Interviewer: The target is the bacterial thiamine biosynthesis protein ThiS: MQVNGQDHTHQEGLTLFGLLNQFGIAKERVAVMVNDQIYPAGQLEDVVLQPDDVIEIVKAMQGG

The starting antibody Fv, numbered sequentially along each chain, is: VH: EVQLQQSGAELVKPGASVKLSCKASGYTFTDYWMYWVKQRPGQGPEWIGEIDPLNGNTKFNEKFKSKATLTVDKSSSTAYIQLSSLTSEDSAVYYCSSFGLNGNGFIVSDYWGQGTTLTVSS VL: DVVMTQTPKFLLVSAGDRVTITCKASQSVARQVAWYQQKPGQSPKLLIYYASNRYTGVPDRFTGSGYGTDFTFTISAVQAEDLAVYFCQQDNYFTSTFGGGTKLEIK

Co-folded model of the target and the binder:
Amino acid sequence: MQVNGQDHTHQEGLTLFGLLNQFGIAKERVAVMVNDQIYPAGQLEDVVLQPDDVIEIVKAMQGG
Amino acid sequence: EVQLQQSGAELVKPGASVKLSCKASGYTFTDYWMYWVKQRPGQGPEWIGEIDPLNGNTKFNEKFKSKATLTVDKSSSTAYIQLSSLTSEDSAVYYCSSFGLNGNGFIVSDYWGQGTTLTVSS
Amino acid sequence: DVVMTQTPKFLLVSAGDRVTITCKASQSVARQVAWYQQKPGQSPKLLIYYASNRYTGVPDRFTGSGYGTDFTFTISAVQAEDLAVYFCQQDNYFTSTFGGGTKLEIK
């Protein structure tokens, strides 16, 4: 799978929140795109990631 | 109106330290990341690093990790960069920039200070 | 660190010409590229973000495209007021890097 354009080793059962935790990223401070599905900050859903998923993590504003 | 007001020009001697300021107004200071950028005449900008004003967490360009210290004062909505062990290579314009996403999480909010000229001269 | 190689360094064109500026990233940055305009004596101004999205108030003649390592910025019909230095920026959440800039002059 890819994260921000870089190859990342997929692990069976890896979830989006698990991935963010591996990077030390607070889920409230980011928006995420998984295969063109946009998850705004504060609306992240924990989904199981697939080996060919394309993930983009971006900084997001809190409060506005 | 959003404004990032930077401190005035500095003329300093090699080996000294200097602390530059960037005062934010017109938006909630802790909502946006604060970036610092160095730009020498005739050269492209260099990202120095950034600070999250909410928690004080920083990220740095490796080139600047030992040169620059980033801090904030939430009570005055002011970000600071301290540059140490100054040399002529540190002579540049230094910008602060407040950067964030808005709307559907992908709109960039882009505010820049006017720049502070630092001259390091013997 | 991601290196952004921007070309060309200098362009001299006529009003109405099409300008193309490119940035090549040393490794993939997905679509996380922005383009800036810096007029003499001014702070940079954001034109394009996420490779292809125009920032608020930016005229339609400014466009961007690309994904991965190869990014293009285009001015479809250059105007005299477009005299500036243009540069790209990548921000992959972990680090940020600027291109070296392109000085645009209009004869």

Designer: All structures and outcomes here are computed predictions, not measurements.

Interviewer: What do heavy N104D, heavy S109D and light A30S do to the strength of the complex?

Designer: Nothing notable is predicted, so the starting design remains the reference. Light Ser30 hydrogen-bonds to target Glu56, where alanine only packed. Heavy Asp104 grazes target Pro40 but no longer Ile38, and heavy position 109 makes no lasting contact either way.

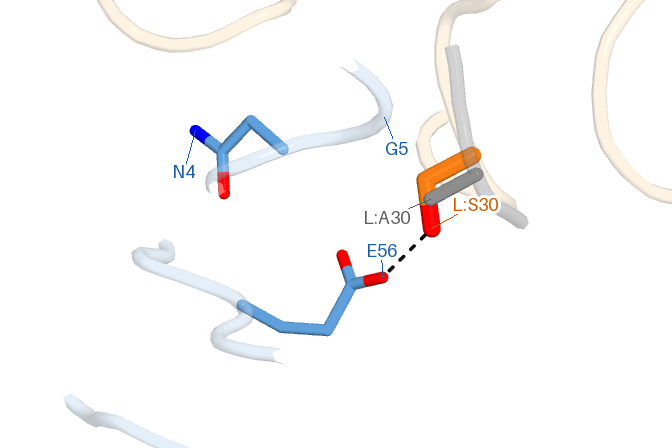
Light A30S is shown with the old side chain gray, the new one orange, and target Asn4, Gly5 and Glu56 blue. Only one of the repeated predictions is pictured each time, with dashes for its possible hydrogen bonds; some don't hold up in repeat predictions, and the text doesn't count them.

Interviewer: How does heavy N102D with light A30S affect binding?

Designer: Positively, as modelled, and both enter the reference. Heavy Asp102 takes over a backbone hydrogen bond to target Met61 from heavy Leu101. The light Ser30 hydroxyl again bonds to target Glu56, though neither edit's contribution is isolated.

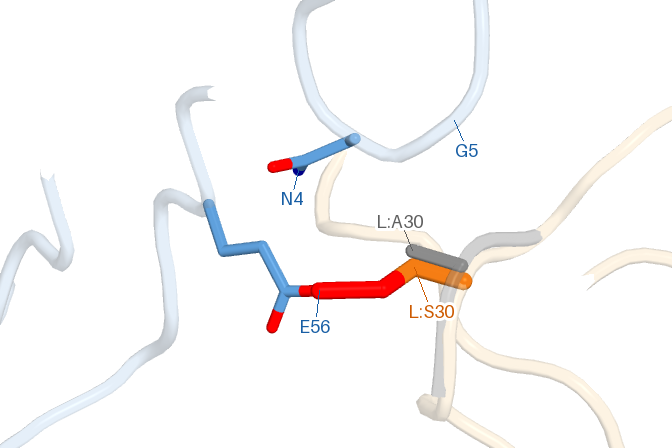
Light A30S appears beside target Asn4, Gly5 and Glu56.

Interviewer: Is binding gained or reduced with heavy D31E, light Y93F and light F94V?

Designer: Reduced, by prediction. In the reference, heavy Asp31 meets target Met61, light Tyr93 lies against target Ile25, Val30, Ile57 and Lys59, and light Phe94 against target Phe23. Trimming those aromatic side chains may loosen the fit, but the new arrangement is too uncertain to tell.

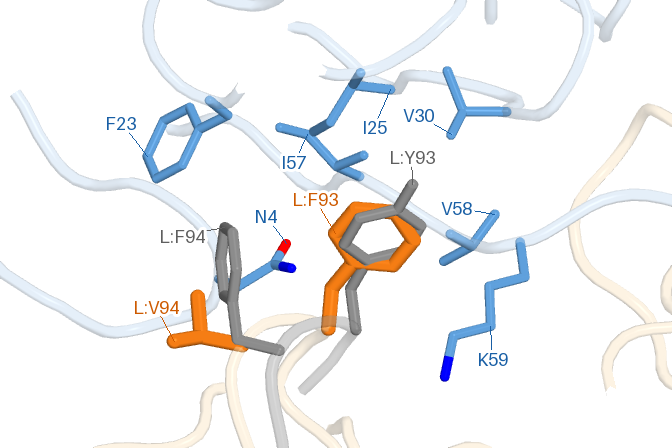
Light Y93F and F94V are shown with target Phe23, Ile25, Val30 and Lys59.

Interviewer: Which way does affinity move with heavy D52E, light R31N and light F94P?

Designer: Sharply downward in the prediction. Heavy Asp52 had a salt bridge to target Arg29, light Arg31 brushed target Glu56, and light Phe94 met target Phe23. A longer acid might misalign the bridge and proline might distort the loop, but no dependable structure emerges.

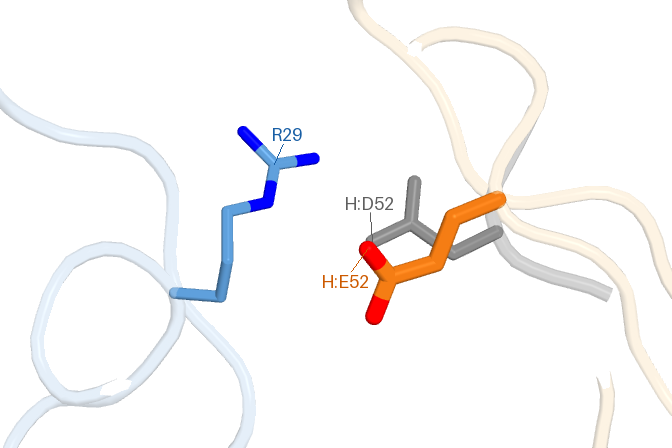
Heavy D52E appears with target Arg29.

Interviewer: What do heavy G105P, light N92D and light F94I do to the complex?

Designer: They are expected to weaken it greatly, and its geometry is unresolved. Heavy Gly105 sat close to target Ala31 and Val58 through Ala60, where proline may be too rigid. The backbone bond from light Asn92 to target Asn4 is also at stake, as is the aromatic pairing with target Phe23.

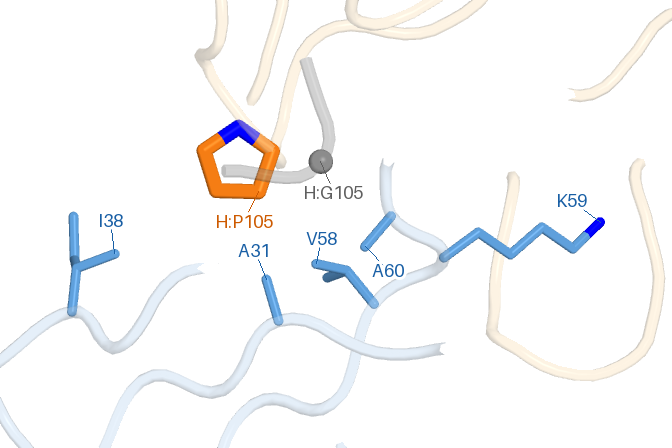
Heavy G105P is drawn among target Ala31, Ile38, Val58, Lys59 and Ala60.

Interviewer: What's the effect on binding of light Q32H, Y93V and F94T?

Designer: Strongly negative, as computed. Light Gln32 only skimmed the target around Asn4 and Glu56, whereas the two rings covered a hydrophobic patch including target Phe23, Ile25 and Val30. Small branched residues probably cover it poorly, though the antibody cannot be placed reliably.

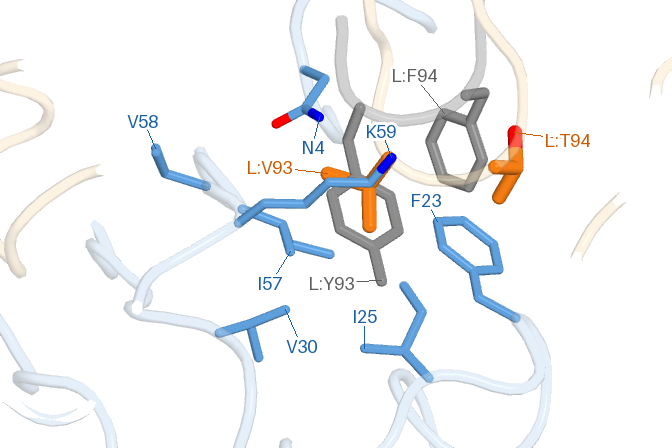
Light Y93V and F94T appear with target Phe23, Ile25, Val30 and Ile57.

Interviewer: Do heavy D31G, heavy G103V and light F94L gain or reduce binding?

Designer: They reduce predicted binding, leaving no trustworthy structure. Heavy Gly103 had a backbone bond to target Ala41, which valine might strain. The other edits alter side chains meeting target Met61 and Phe23, so the cause stays open.

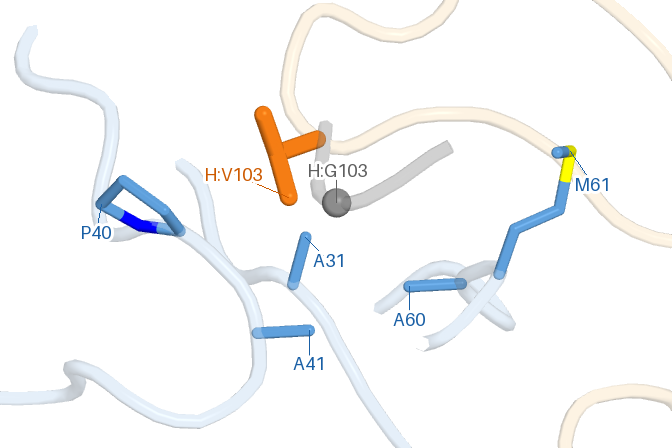
Heavy G103V is shown near target Pro40, Ala41 and Met61.

Interviewer: Where does affinity go with heavy N104K alone?

Designer: Downward, as modelled. Asparagine lightly touched target Ala31, Ile38, Pro40 and Val58, while lysine finds no stable partner. Hydrogen bonds from heavy Tyr35 to target Lys59 and heavy Gly103 to target Ala41 disappear, perhaps outweighing new packing against target Ile38 and Met33.

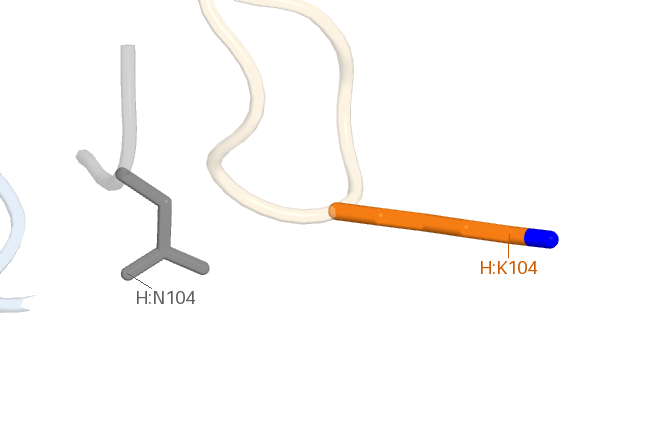
Heavy N104K is shown with the old binder laid onto the new pose.

Interviewer: How do heavy L54G, heavy N104D and light S28Y change the complex's strength?

Designer: They are predicted to weaken it. Glycine removes the heavy Leu54 side chain that rested on target Arg29, and tyrosine may crowd the spot where light Ser28 bonded to the target Gly5 backbone. The new contacts are too uncertain to check.

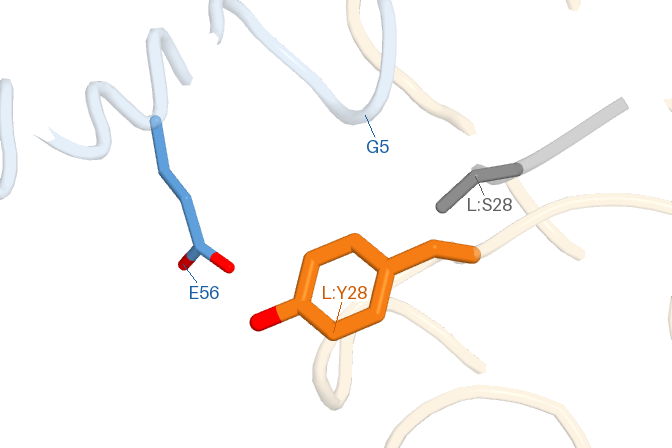
Light S28Y appears with target Gly5 and Glu56.

Interviewer: What's the effect of heavy N104K with light Q32L and Y55Q?

Designer: Positive for computed binding, and all three join the reference. Light Leu32 settles against target Asn4, which glutamine only grazed, and heavy Phe106 gains packing with target Met33, Ile38 and Val58. Heavy Lys104 scarcely reaches target Ile38, and light position 55 has no stable contact. Since the lysine alone fared worse, the light edits probably supply the benefit.

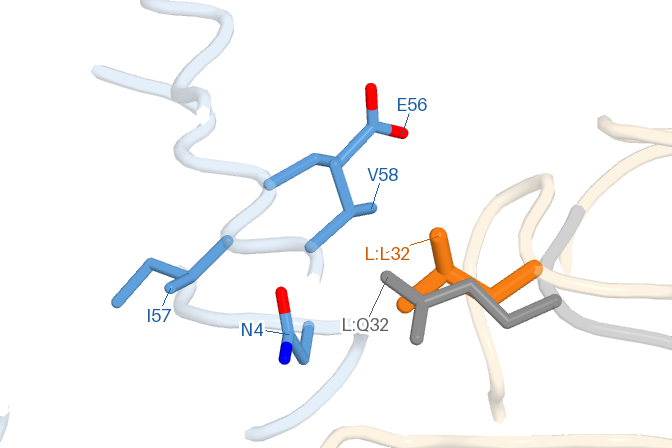
Light Q32L is drawn with target Asn4, Glu56, Ile57 and Val58.

Interviewer: Is binding gained or reduced with heavy K104L and light D91T?

Designer: Greatly reduced, by prediction. Light Asp91 formed a salt bridge with target Lys59, which neutral threonine cannot replace. That seems the likelier cause, since heavy position 104 remains marginal, and extra packing by light Tyr93 and Phe94 doesn't compensate.

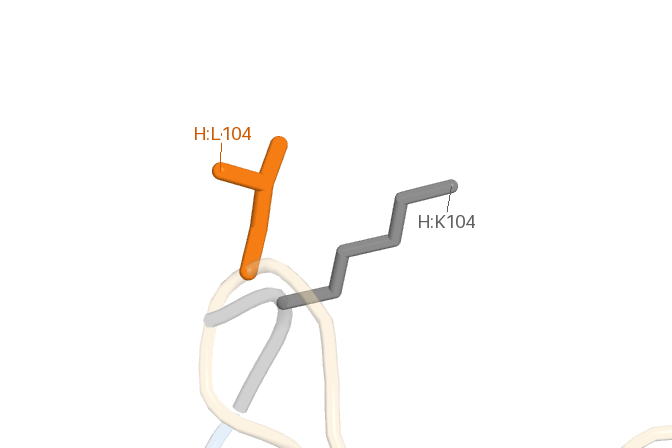
Heavy K104L is seen close up.

Interviewer: Which direction does affinity take with light N92R and Y93N?

Designer: Steeply downward, as computed, with no reliable placement. Light Asn92 bonded through its backbone to target Asn4, and light Tyr93 covered target Ile25, Val30 and Lys59. Losing the ring and adding positive charge near that lysine could both hurt.

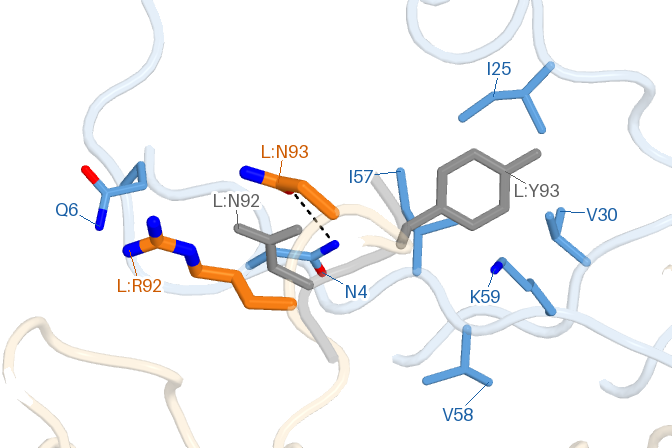
Light N92R and Y93N appear with target Asn4, Ile25, Val30 and Lys59.

Interviewer: What do heavy L54N, heavy K59V and light V29L do to the complex?

Designer: They weaken it in the prediction, which the contacts don't readily explain. Heavy Val59 removes a like charge near target Lys59, heavy Asn54 sits more snugly against target Arg29, and light position 29 still skims target Asn4 and Gly5. Target Met61 trades heavy Tyr32 for heavy Trp33.

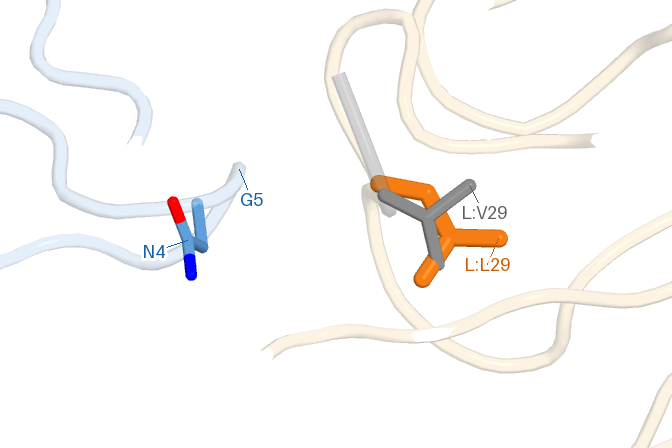
Light V29L is shown beside target Asn4 and Gly5.

Interviewer: What's the effect of heavy G105R on binding?

Designer: Strongly positive, as modelled, so it enters the reference. Glycine grazed target Ala31, and arginine holds no lasting contact. However, new backbone bonds link heavy Asp31 to target Gln62 and heavy Leu101 to target Lys59, while heavy Phe106 and light Tyr50 lose some contacts. The benefit may come indirectly, through loop shape.

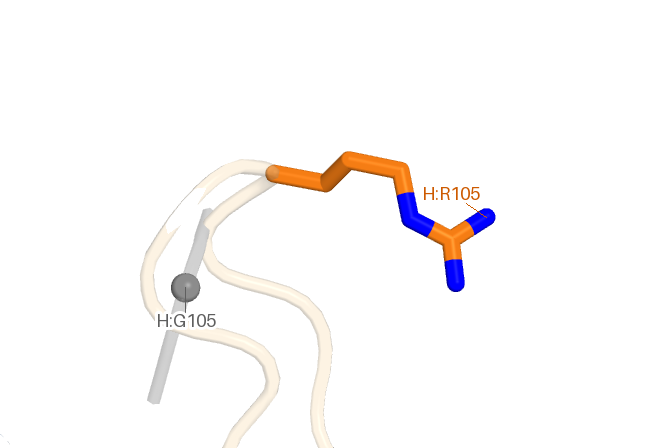
Heavy G105R is shown with the old binder overlaid on the new pose.

Interviewer: Is binding gained or reduced with heavy L101A, heavy G103I and light Y93S?

Designer: Much reduced, by prediction. Light Ser93 bonds to the target Ile57 backbone but gives up tyrosine's packing. Heavy Ala101 loses the backbone bond to target Lys59. Heavy Ile103 exchanges one to target Gly64 for packing against Ala31, Ile38 and Val58, possibly displacing heavy Phe106, which leaves target Met33 and Ile38.

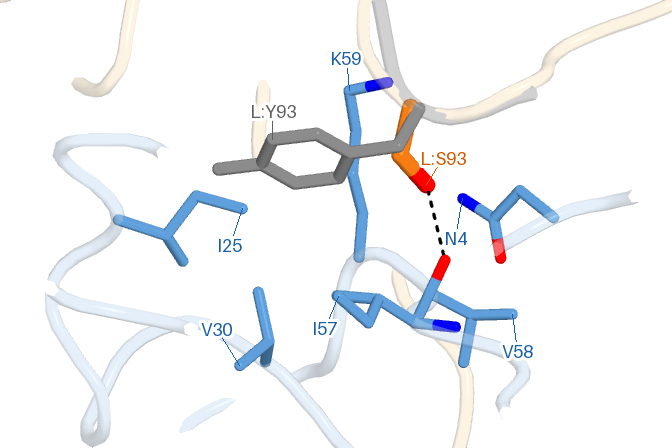
Light Y93S appears with target Ile25, Val30, Ile57 and Lys59.

Interviewer: Which way does affinity move with heavy V108M and light S28E?

Designer: Upward, as computed, and both are kept. Light Glu28 loses serine's hydrogen bond to target Gly5 but retains the packing there and its backbone bond to target Gln6. Heavy position 108 has no stable contact either way. Heavy Trp33 gains bonds to the backbone of target Arg29 and Ala60, perhaps outweighing packing lost by light Arg31 and Tyr50.

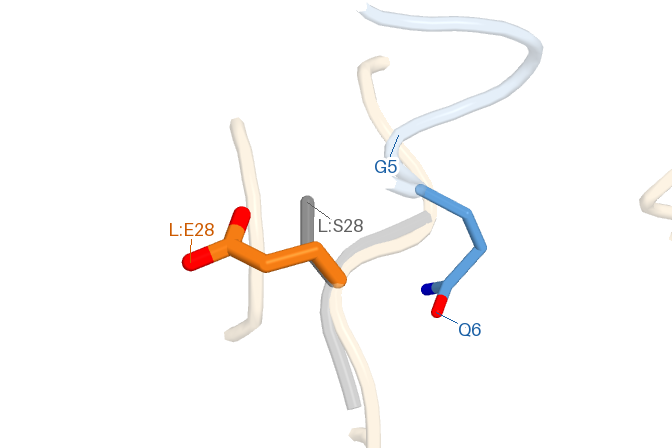
Light S28E is drawn with target Gly5 and Gln6.

Interviewer: Which design is best overall?

Designer: This one, predicted to bind far better than the start. It carries heavy N102D, N104K, G105R and V108M, with light S28E, A30S, Q32L and Y55Q: VH: EVQLQQSGAELVKPGASVKLSCKASGYTFTDYWMYWVKQRPGQGPEWIGEIDPLNGNTKFNEKFKSKATLTVDKSSSTAYIQLSSLTSEDSAVYYCSSFGLDGKRFIMSDYWGQGTTLTVSS VL: DVVMTQTPKFLLVSAGDRVTITCKASQEVSRLVAWYQQKPGQSPKLLIYYASNRQTGVPDRFTGSGYGTDFTFTISAVQAEDLAVYFCQQDNYFTSTFGGGTKLEIK

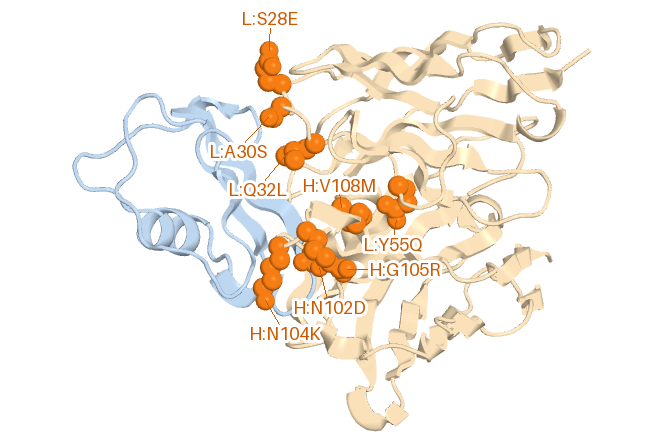
The final complex shows the target pale blue, the binder pale orange and the changed side chains as orange spheres.

Interviewer: What does this target want from a binder?

Designer: The predictions favor acids facing its basic residues: heavy Glu50 and light Asp91 at target Lys59, and heavy Asp52 at target Arg29. They favor aromatic cover, with light Tyr93 on target Ile25 and Val30, light Phe94 on target Phe23, heavy Phe106 on target Met33 and Ile38, and heavy Trp33 on target Arg29 and Lys59.

They also favor arginine at heavy 105, in a loop that bonds to the backbone of the target's tail. A small hydroxyl at light 30 and leucine at light 32 accompany gains. They argue against neutralizing light Asp91, replacing heavy Gly103 or shrinking light Tyr93 and Phe94, although those warnings all rest on combined edits.